# Recognition of L-lactate permease by a helical minibinder

A phenylalanine on a helix of the target, L-lactate permease, lay beneath a row of side chains from the first helix of a 91-residue minibinder. To one side of this aromatic ring ran a polar, aspartate-bearing loop, and to the other lay a second phenylalanine among charged residues.

Target sequence, possibly a single domain of the protein: MDKKLDVETIVDHIRNVKDVTLKPITDIVALKISKGPYDSGPENNITKAEQITAEYISENYSTLDEFREKLTILDGGLKGIETFAEMIYQSFISSDHLDFETVKNNISSKKDITLKTITDLVAYKISESSDDQGIDLNFISAQTFVAEYVSKNFRNREALGNKISKLGKDMKGLSAFADIIYNHFVHNNT

Starting binder sequence: SRRRRRRLRDLSPAERLRRIKLLAKVLNIQMRMARKSGEDLEKLFRMLRRVIKRRVRRGYADEEHLRKVVKYLEDPKLKKFLEEVVEEVRQ

Predicted starting complex, target first:
């Protein structure tokens, strides 16, 4: 008797096709991933879709019957399946993922100007210290530290933005956040 | 007040140790995260090899410095990689 749906049980139901609606929902979520910025190849997209579908259901429903009832309300059949898959996908992309590789790539590609600016500030702080390692390695070190710190300490981009705003407006907040990262990784490197 | 850009030979023993530990920390983090994400280790090692060799050419590291860094590395494959770079630098 499940007191709370666990993610691993739901993933098992998807993979083993124990539920006629979960597999189609997951396949549509994987397709949406493949057409978006988080595409990582067919096998990885399926694995990711399984995980985020299971997480969404676990967080929003106490039993699989409760989930099935929701699906019926949305419009039974294929349209309900498609609508639910869109809800899952939108929940996933709205969380603004901050895993290590995503943060690192967003810095190097300049897709996230805030994270790039923080990284440049950390690299600058290293360059002015006795820990100066040369321009290239200072940047790689800064990028590594920012990606590690952000990915471990913030659930999503909104949480990061809120922290920076509390530290100060504009460059003051960014500089204060860079100081936190620099002190965490470099100053305490004894 | 302001610290000058300094090559390896201009550093005190304490400053050298700090740089050794800092480089090891960066490499250990990169390796741990690449293993977690399933990223291509050969791509990571190609990038790291290029950066480290440039650091040596510019006087920020040498063979002895890199050998000391190896001692602080946590991953056997990463240790082997850096040992290979040390041998390449020696030649």
């Amino acid at each position: 008797m499940d007191k709370k749906l666990d993610v691993e049980t739901i993933v098992d139901h998807i993979r083993n096709v124990k539920d006629v609606t979960l597999k189609p929902i997951t396949d549509i979520v994987a397709l949406k991933i493949s057409k978006g910025p988080y595409d990582s190849g067919p096998e990885n997209n399926i694995t990711k879709a399984e995980q985020i579908t299971a997480e969404y259901i676990s967080e929003n429903y106490s039993t699989l019957d409760e989930f099935r009832e929701k699906l019926t309300i949305l419009d039974g059949g294929l349209k309900g399946i498609e609508t639910f898959a869109e809800m899952i996908y939108q929940s996933f992309i709205s969380s603004d993922h901050l895993d290590f590789e995503t943060v690192k790539n967003n810095i190097s590609s300049k897709k996230d100007i805030t994270l790039k600016t923080i990284t440049d500030l950390v690299a600058y702080k290293i360059s002015e210290s006795s820990d100066d390692q040369g321009i290239d390695l200072n940047f790689i070190s800064a990028q590594t530290f920012v990606a590690e710190y952000v990915s471990k300490n913030f659930r999503n981009r909104e949480a990061l933005g809120n922290k920076i705003s509390k530290l100060g407006k504009d460059m003051k907040g960014l500089s204060a956040f860079a100081d936190i990262i620099y002190n965490h990784f470099v100053h305490n490197n004894t | 007040s302001r610290r000058r850009r300094r090559r390896l030979r201009d550093l005190s023993p304490a400053e050298r140790l700090r740089r050794i530990k800092l480089l090891a920390k960066v490499l250990n983090i990169q390796m741990r995260m690449a293993r977690k994400s399933g990223e291509d280790l050969e791509k990571l090692f190609r990038m790291l090899r290029r950066v480290i060799k440039r650091r040596v050419r510019r006087g920020y590291a040498d063979e002895e410095h890199l050998r000391k860094v190896v001692k602080y590395l946590e991953d056997p494959k990463l240790k082997k990689f850096l040992e290979e770079v040390v041998e390449e630098v020696r030649q």

All structures and binding outcomes described here were computational predictions, not measurements. In the starting complex, the central ring, target F145, met binder residues L22, K25, V26 and I29, while the binder's second helix rested against target D136, L137 and I140. Each mutant was compared with the parent sequence, meaning the best design up to that point, and an edit was carried forward only if the mutant ranked higher.

## 1. V26→R

V26→R, in the binder's first helix, was predicted to be harmful. Valine had nestled against target S141, T144 and F145, whereas the arginine mutant could not be placed reliably on the target. A long, charged side chain probably suited this close-fitting spot poorly.

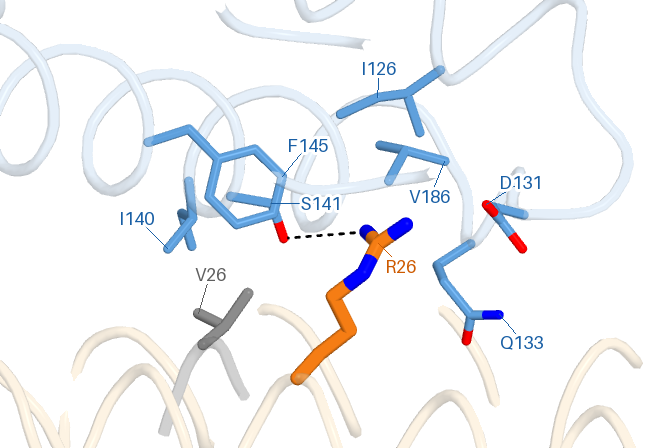
V26→R, with the old side chain in gray, the new one in orange and target residues, including S141 and F145, in blue. Here and below, any dashes link polar atoms that lie close in one sampled model; the text follows the consensus of the predictions, so the two can differ.

## 2. Y60→L

The loop edit Y60→L left the ranking about the same. Tyrosine had rested on target Q133 and G134, which leucine only grazed. The ring's contact with this target loop therefore seemed to contribute little.

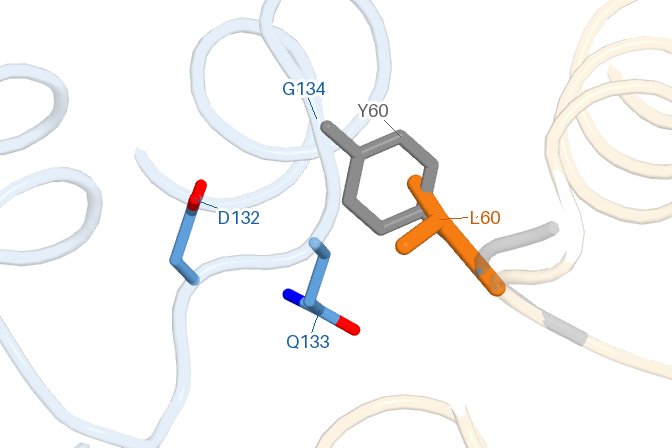
Y60→L beside target D132, Q133 and G134.

## 3. L22→R

The L22→R mutant ranked lower than the parent sequence. From the first helix, leucine had spanned target D131, Q133 and F145; with arginine, no dependable arrangement of the complex emerged. Although D131 offered an opposite charge nearby, nonpolar cover for F145 may have mattered more.

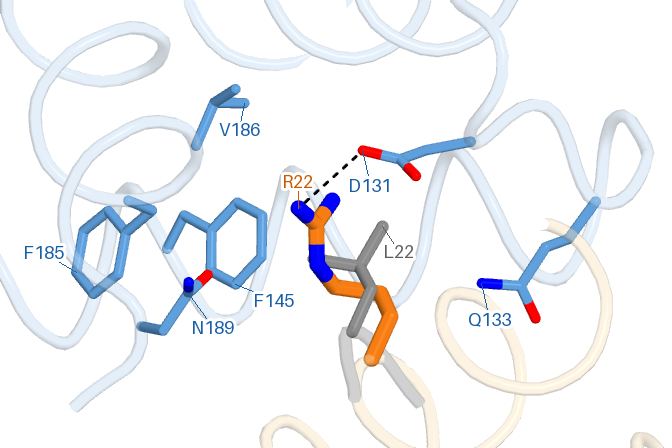
L22→R among target D131, Q133, F145 and F185.

## 4. V26→Y

V26→Y was computed to be unfavorable. Valine's fit against target S141, T144 and F145 gave way to an uncertain binding mode. Since neutral tyrosine and charged arginine both ranked below valine, excess bulk was the simplest shared explanation.

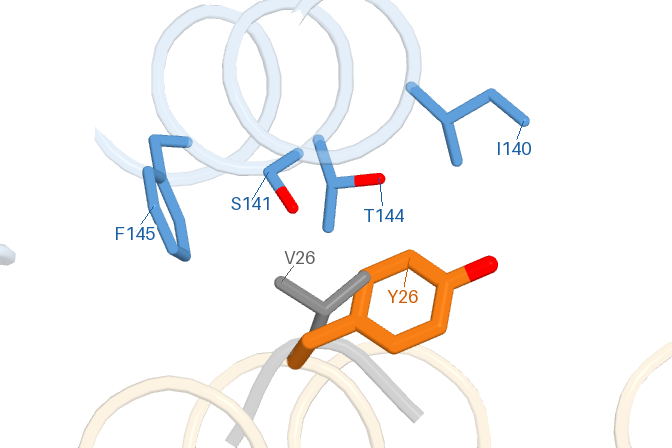
V26→Y with target I140, S141, T144 and F145.

## 5. M33→R

M33→R ranked higher, and this mutant became the parent sequence. Methionine, farther along the first helix, had leaned on target F100. Arginine preserved that contact while adding a salt bridge to target E148 and a hydrogen bond to S151. It appeared to suit a boundary between nonpolar and polar surface, where its hydrocarbon stem could stand in for methionine and its charged tip could find partners.

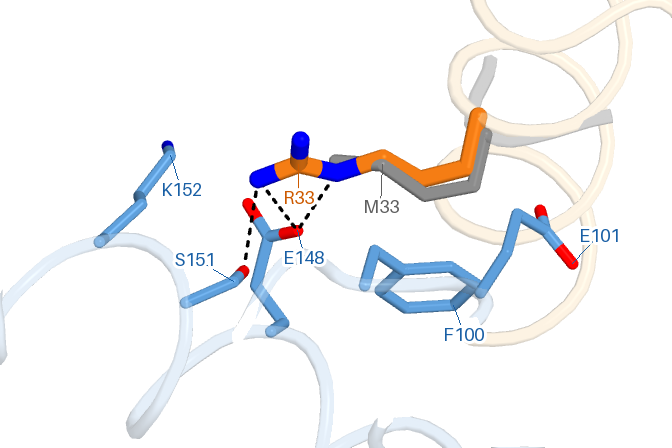
M33→R near target F100, E148 and S151, with the old binder superimposed on the new pose.

## 6. K21→N

K21→N, in the first helix, was predicted to be harmless but brought no gain. Lysine had touched the target's terminal T190 and hydrogen-bonded to its backbone. Asparagine made no lasting contact, and binder R18 also lost a backbone hydrogen bond to target N189. Chain ends are often mobile, which may explain why these interactions were dispensable.

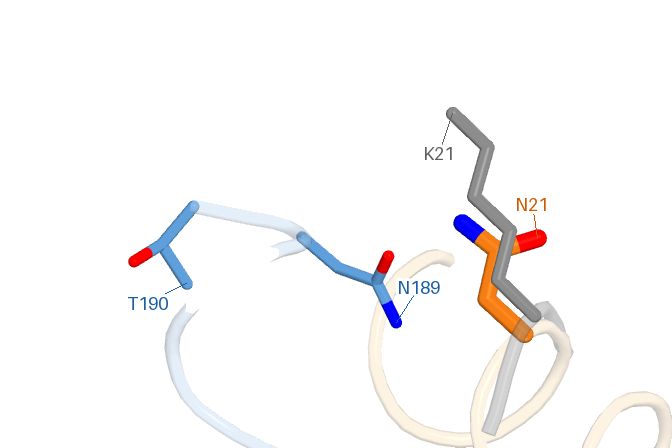
K21→N beside target N189 and T190.

## 7. R33→L

R33→L was computed to be strongly unfavorable. Arginine had engaged target F100, E148 and S151, but with leucine the binder had no well-defined placement. Leucine could supply neither the salt bridge nor the hydrogen bond. Methionine had lacked these too and had still docked, so leucine's shorter, branched shape may also have fitted poorly against F100.

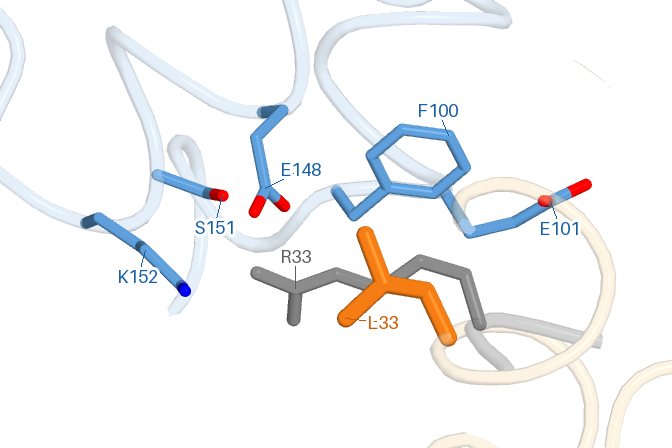
R33→L with target F100, E148 and S151.

## 8. I29→A

With I29→A, the binder ranked far lower. Isoleucine had projected from the first helix into a patch formed by target F100, T144, F145, E148 and F185, and the model could not settle the alanine mutant on the target. A methyl group was presumably too small to fill the space among the aromatic rings, suggesting that I29 served as a hydrophobic anchor.

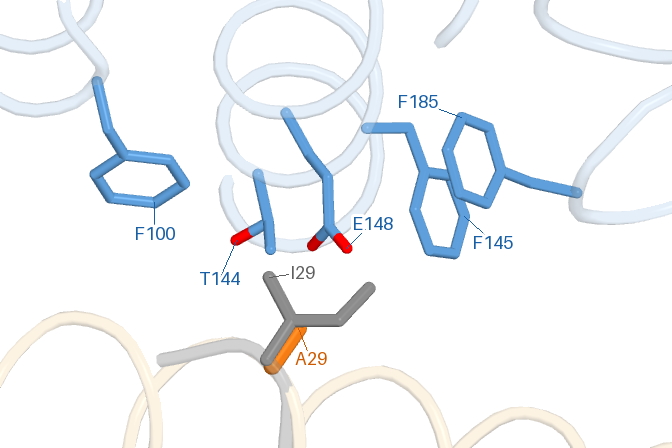
I29→A amid target F100, T144, F145, E148 and F185.

## 9. V51→I

V51→I, in the second helix, made no appreciable difference to the ranking. Both side chains lay against target D136, L137 and I140. There was apparently room for the extra carbon, but it reached no new partner.

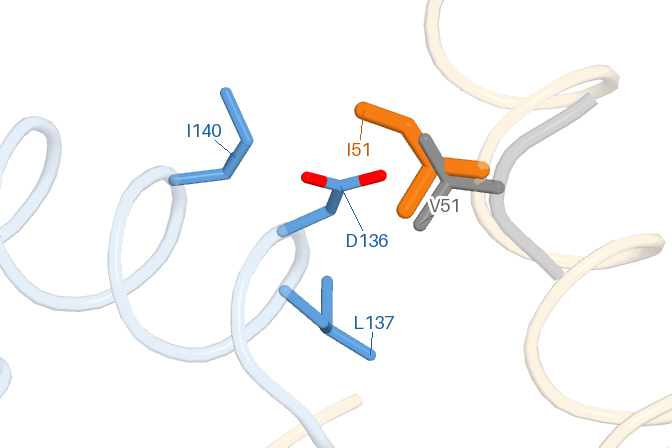
V51→I alongside target D136, L137 and I140.

## 10. R54→V

The second-helix mutant R54→V ranked about level with the parent sequence. Valine gave up arginine's salt bridge to target D136 and formed nothing persistent in its place. Contacts from binder K21 to target T190 and from binder V51 to D136 also disappeared. Salt bridges open to water often yield little net benefit, and that may have been the case here.

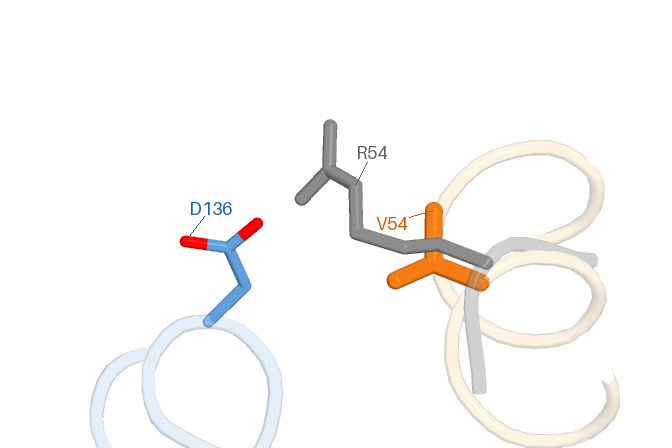
R54→V opposite target D136.

## 11. R19→D

The charge reversal R19→D was predicted to be harmful. Arginine, early in the first helix, had hydrogen-bonded to the backbone of target D132, whereas the mutant's position on the target was unresolved. An aspartate side chain could not donate such a bond, and it may have been repelled by target D131 and D132.

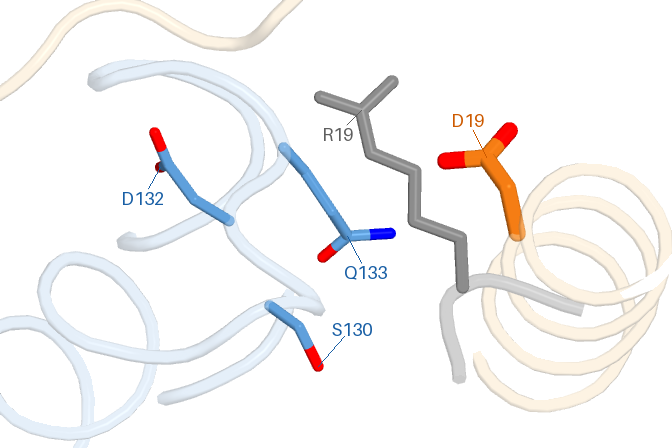
R19→D near target S130, D132 and Q133.

## 12. Q30→F

Q30→F ranked lower. This first-helix glutamine had hydrogen-bonded to target K104 and T144, while phenylalanine lay against I140 instead. Elsewhere, binder R18, K21 and V26 lost contacts with target N189, T190 and T144, respectively. The new nonpolar contact apparently did not repay the loss of polar partners and the disturbance caused by a bulky ring.

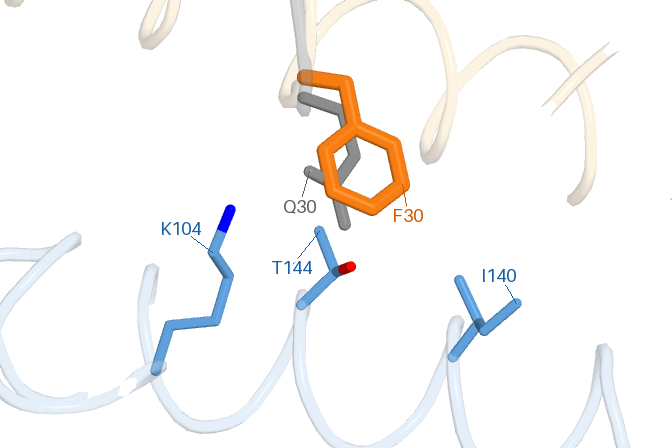
Q30→F with target K104, I140 and T144.

## 13. R5→H

R5→H, in the binder's N-terminal loop, was computed to be neutral. Arginine had only brushed target D132, whereas histidine hydrogen-bonded to it and sat against both D132 and G134. Binder R19 gained a backbone hydrogen bond to target Q133, and binder R32 no longer approached the like-charged target K152. However, binder K21 and M47 lost their respective contacts with target T190 and I140, so gains and losses may have cancelled.

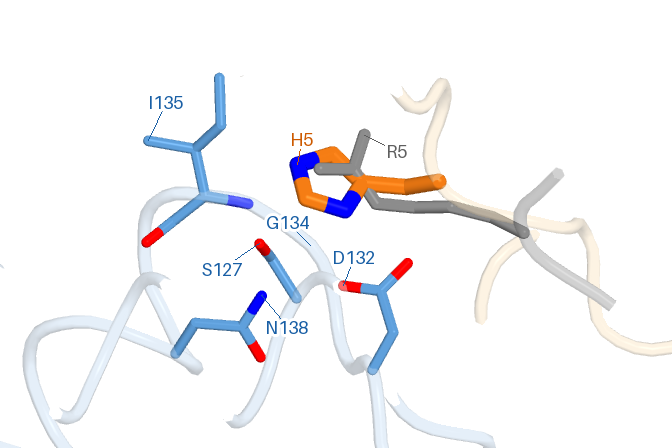
R5→H near target D132, G134 and I135.

## 14. R55→M

R55→M was predicted to be very helpful and joined R33 in the parent sequence. From the second helix, arginine had hydrogen-bonded to the backbone of target Q133 and touched L137. Methionine gave up the hydrogen bond and fitted against both residues. Binder R19 gained a hydrogen bond to the backbone of target S130, while binder E15, K21 and V51 drew away from target S130, T190 and I140, respectively.

A flexible, uncharged side chain plausibly covered L137 without the cost of stripping water from a charge. The contacts alone, however, did not account for the size of the gain.

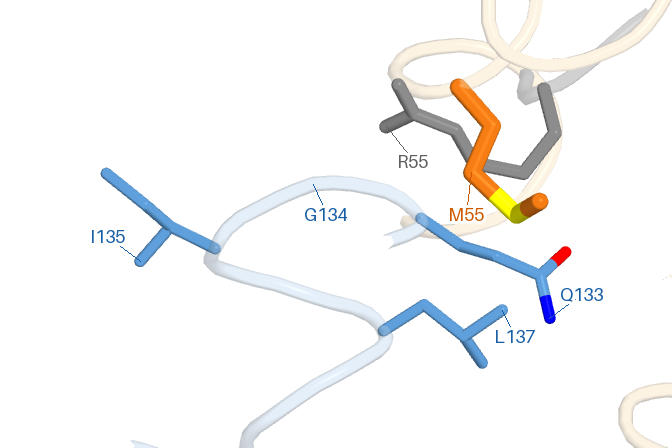
R55→M beside target Q133, G134, I135 and L137.

## 15. R6→G

The ranking was essentially unchanged by R6→G. With either residue, this loop position only skimmed target S130 and D132. Binder V51 regained target I140 and binder Y60 formed a hydrogen bond to target D132, while binder V26 lost its contact with target T144 and binder Q30 its hydrogen bond to target K104. The arginine itself seemed to add little.

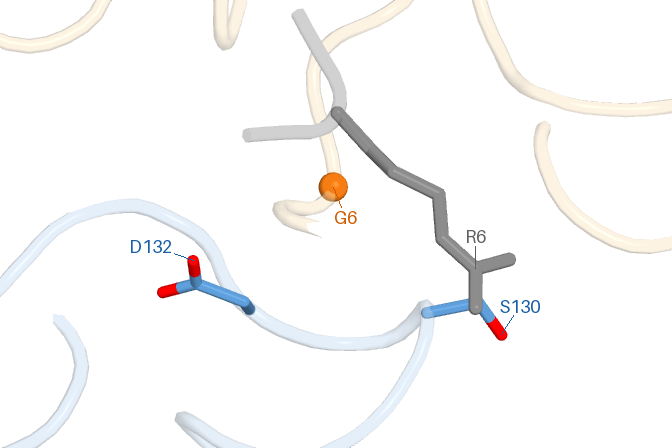
R6→G near target S130 and D132.

## 16. R19→H

R19→H was computed to be favorable and was carried forward with R33 and M55. Arginine had hydrogen-bonded to the backbone at target S130 and D132 and touched Q133. Histidine lost the D132 bond but kept the other interactions, adding contact with D131 and a backbone hydrogen bond to Q133. On the second helix, binder R58 gained a salt bridge to target D136 as binder R54 ceased to press against it.

The compact ring may have followed the target loop more closely than arginine did. Unlike aspartate, it could also donate a hydrogen bond and brought no negative charge to an acidic surface.

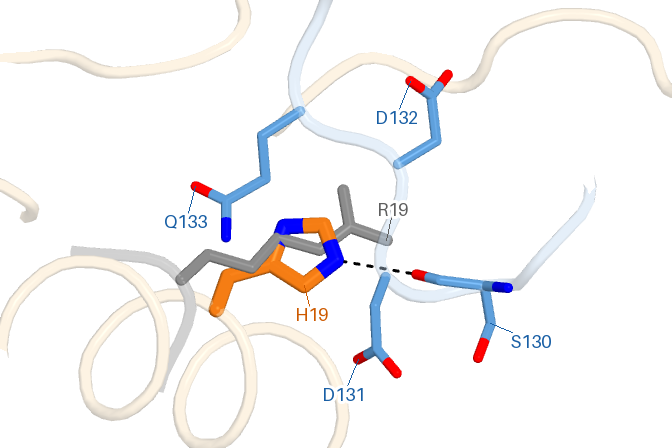
R19→H with target S130, D131, D132 and Q133.

## 17. L17→E

L17→E was predicted to be harmless, though no better than the parent sequence, and was not kept. Neither residue at this first-helix position maintained contact with the target, which probably explained the tolerance for a new charge.

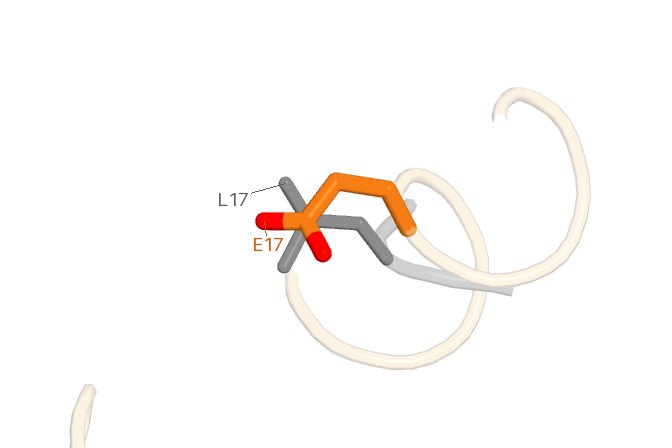
L17→E, with no target residue near enough to be drawn.

## The resulting design

The best design combined M33→R, R55→M and R19→H. It ranked far higher than the starting binder, and its interface was predicted with confidence.

Final binder sequence: SRRRRRRLRDLSPAERLRHIKLLAKVLNIQMRRARKSGEDLEKLFRMLRRVIKRMVRRGYADEEHLRKVVKYLEDPKLKKFLEEVVEEVRQ

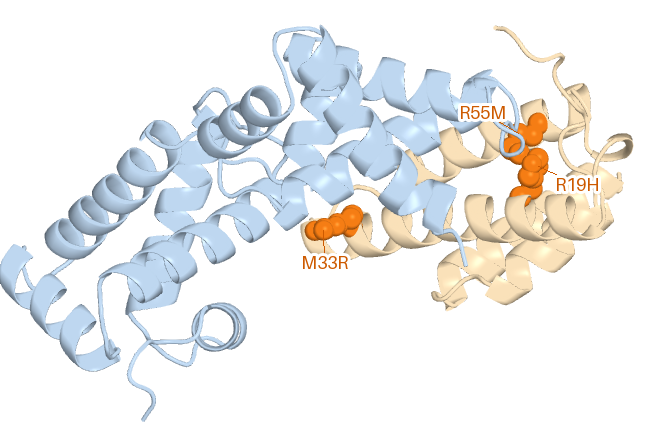
The whole final complex, with the target in pale blue, the binder in pale orange and the side chains that differ from the start as orange spheres.

## What the target wanted from a binder

The predictions favored a closely fitted nonpolar face on the binder's first helix: leucine at 22 against target F145, a compact valine at 26, and isoleucine at 29 among target F100, F145 and F185. Around this core they favored polar side chains with specific partners. Binder H19 lay along the target's S130–Q133 loop, binder Q30 reached target K104 and T144, and binder R33 spanned target F100 and E148. On the second helix, uncharged methionine was strongly preferred to arginine at 55, beside target L137. Binder positions 5, 6, 17, 21, 51, 54 and 60 tolerated the one substitution tried at each.

The changes to avoid, according to the predictions, were arginine at 22, bulky side chains at 26 or 30, and negative charge at 19. The heaviest computed penalties came from shrinking the anchor at 29 and from replacing the long, charged side chain at 33 with leucine.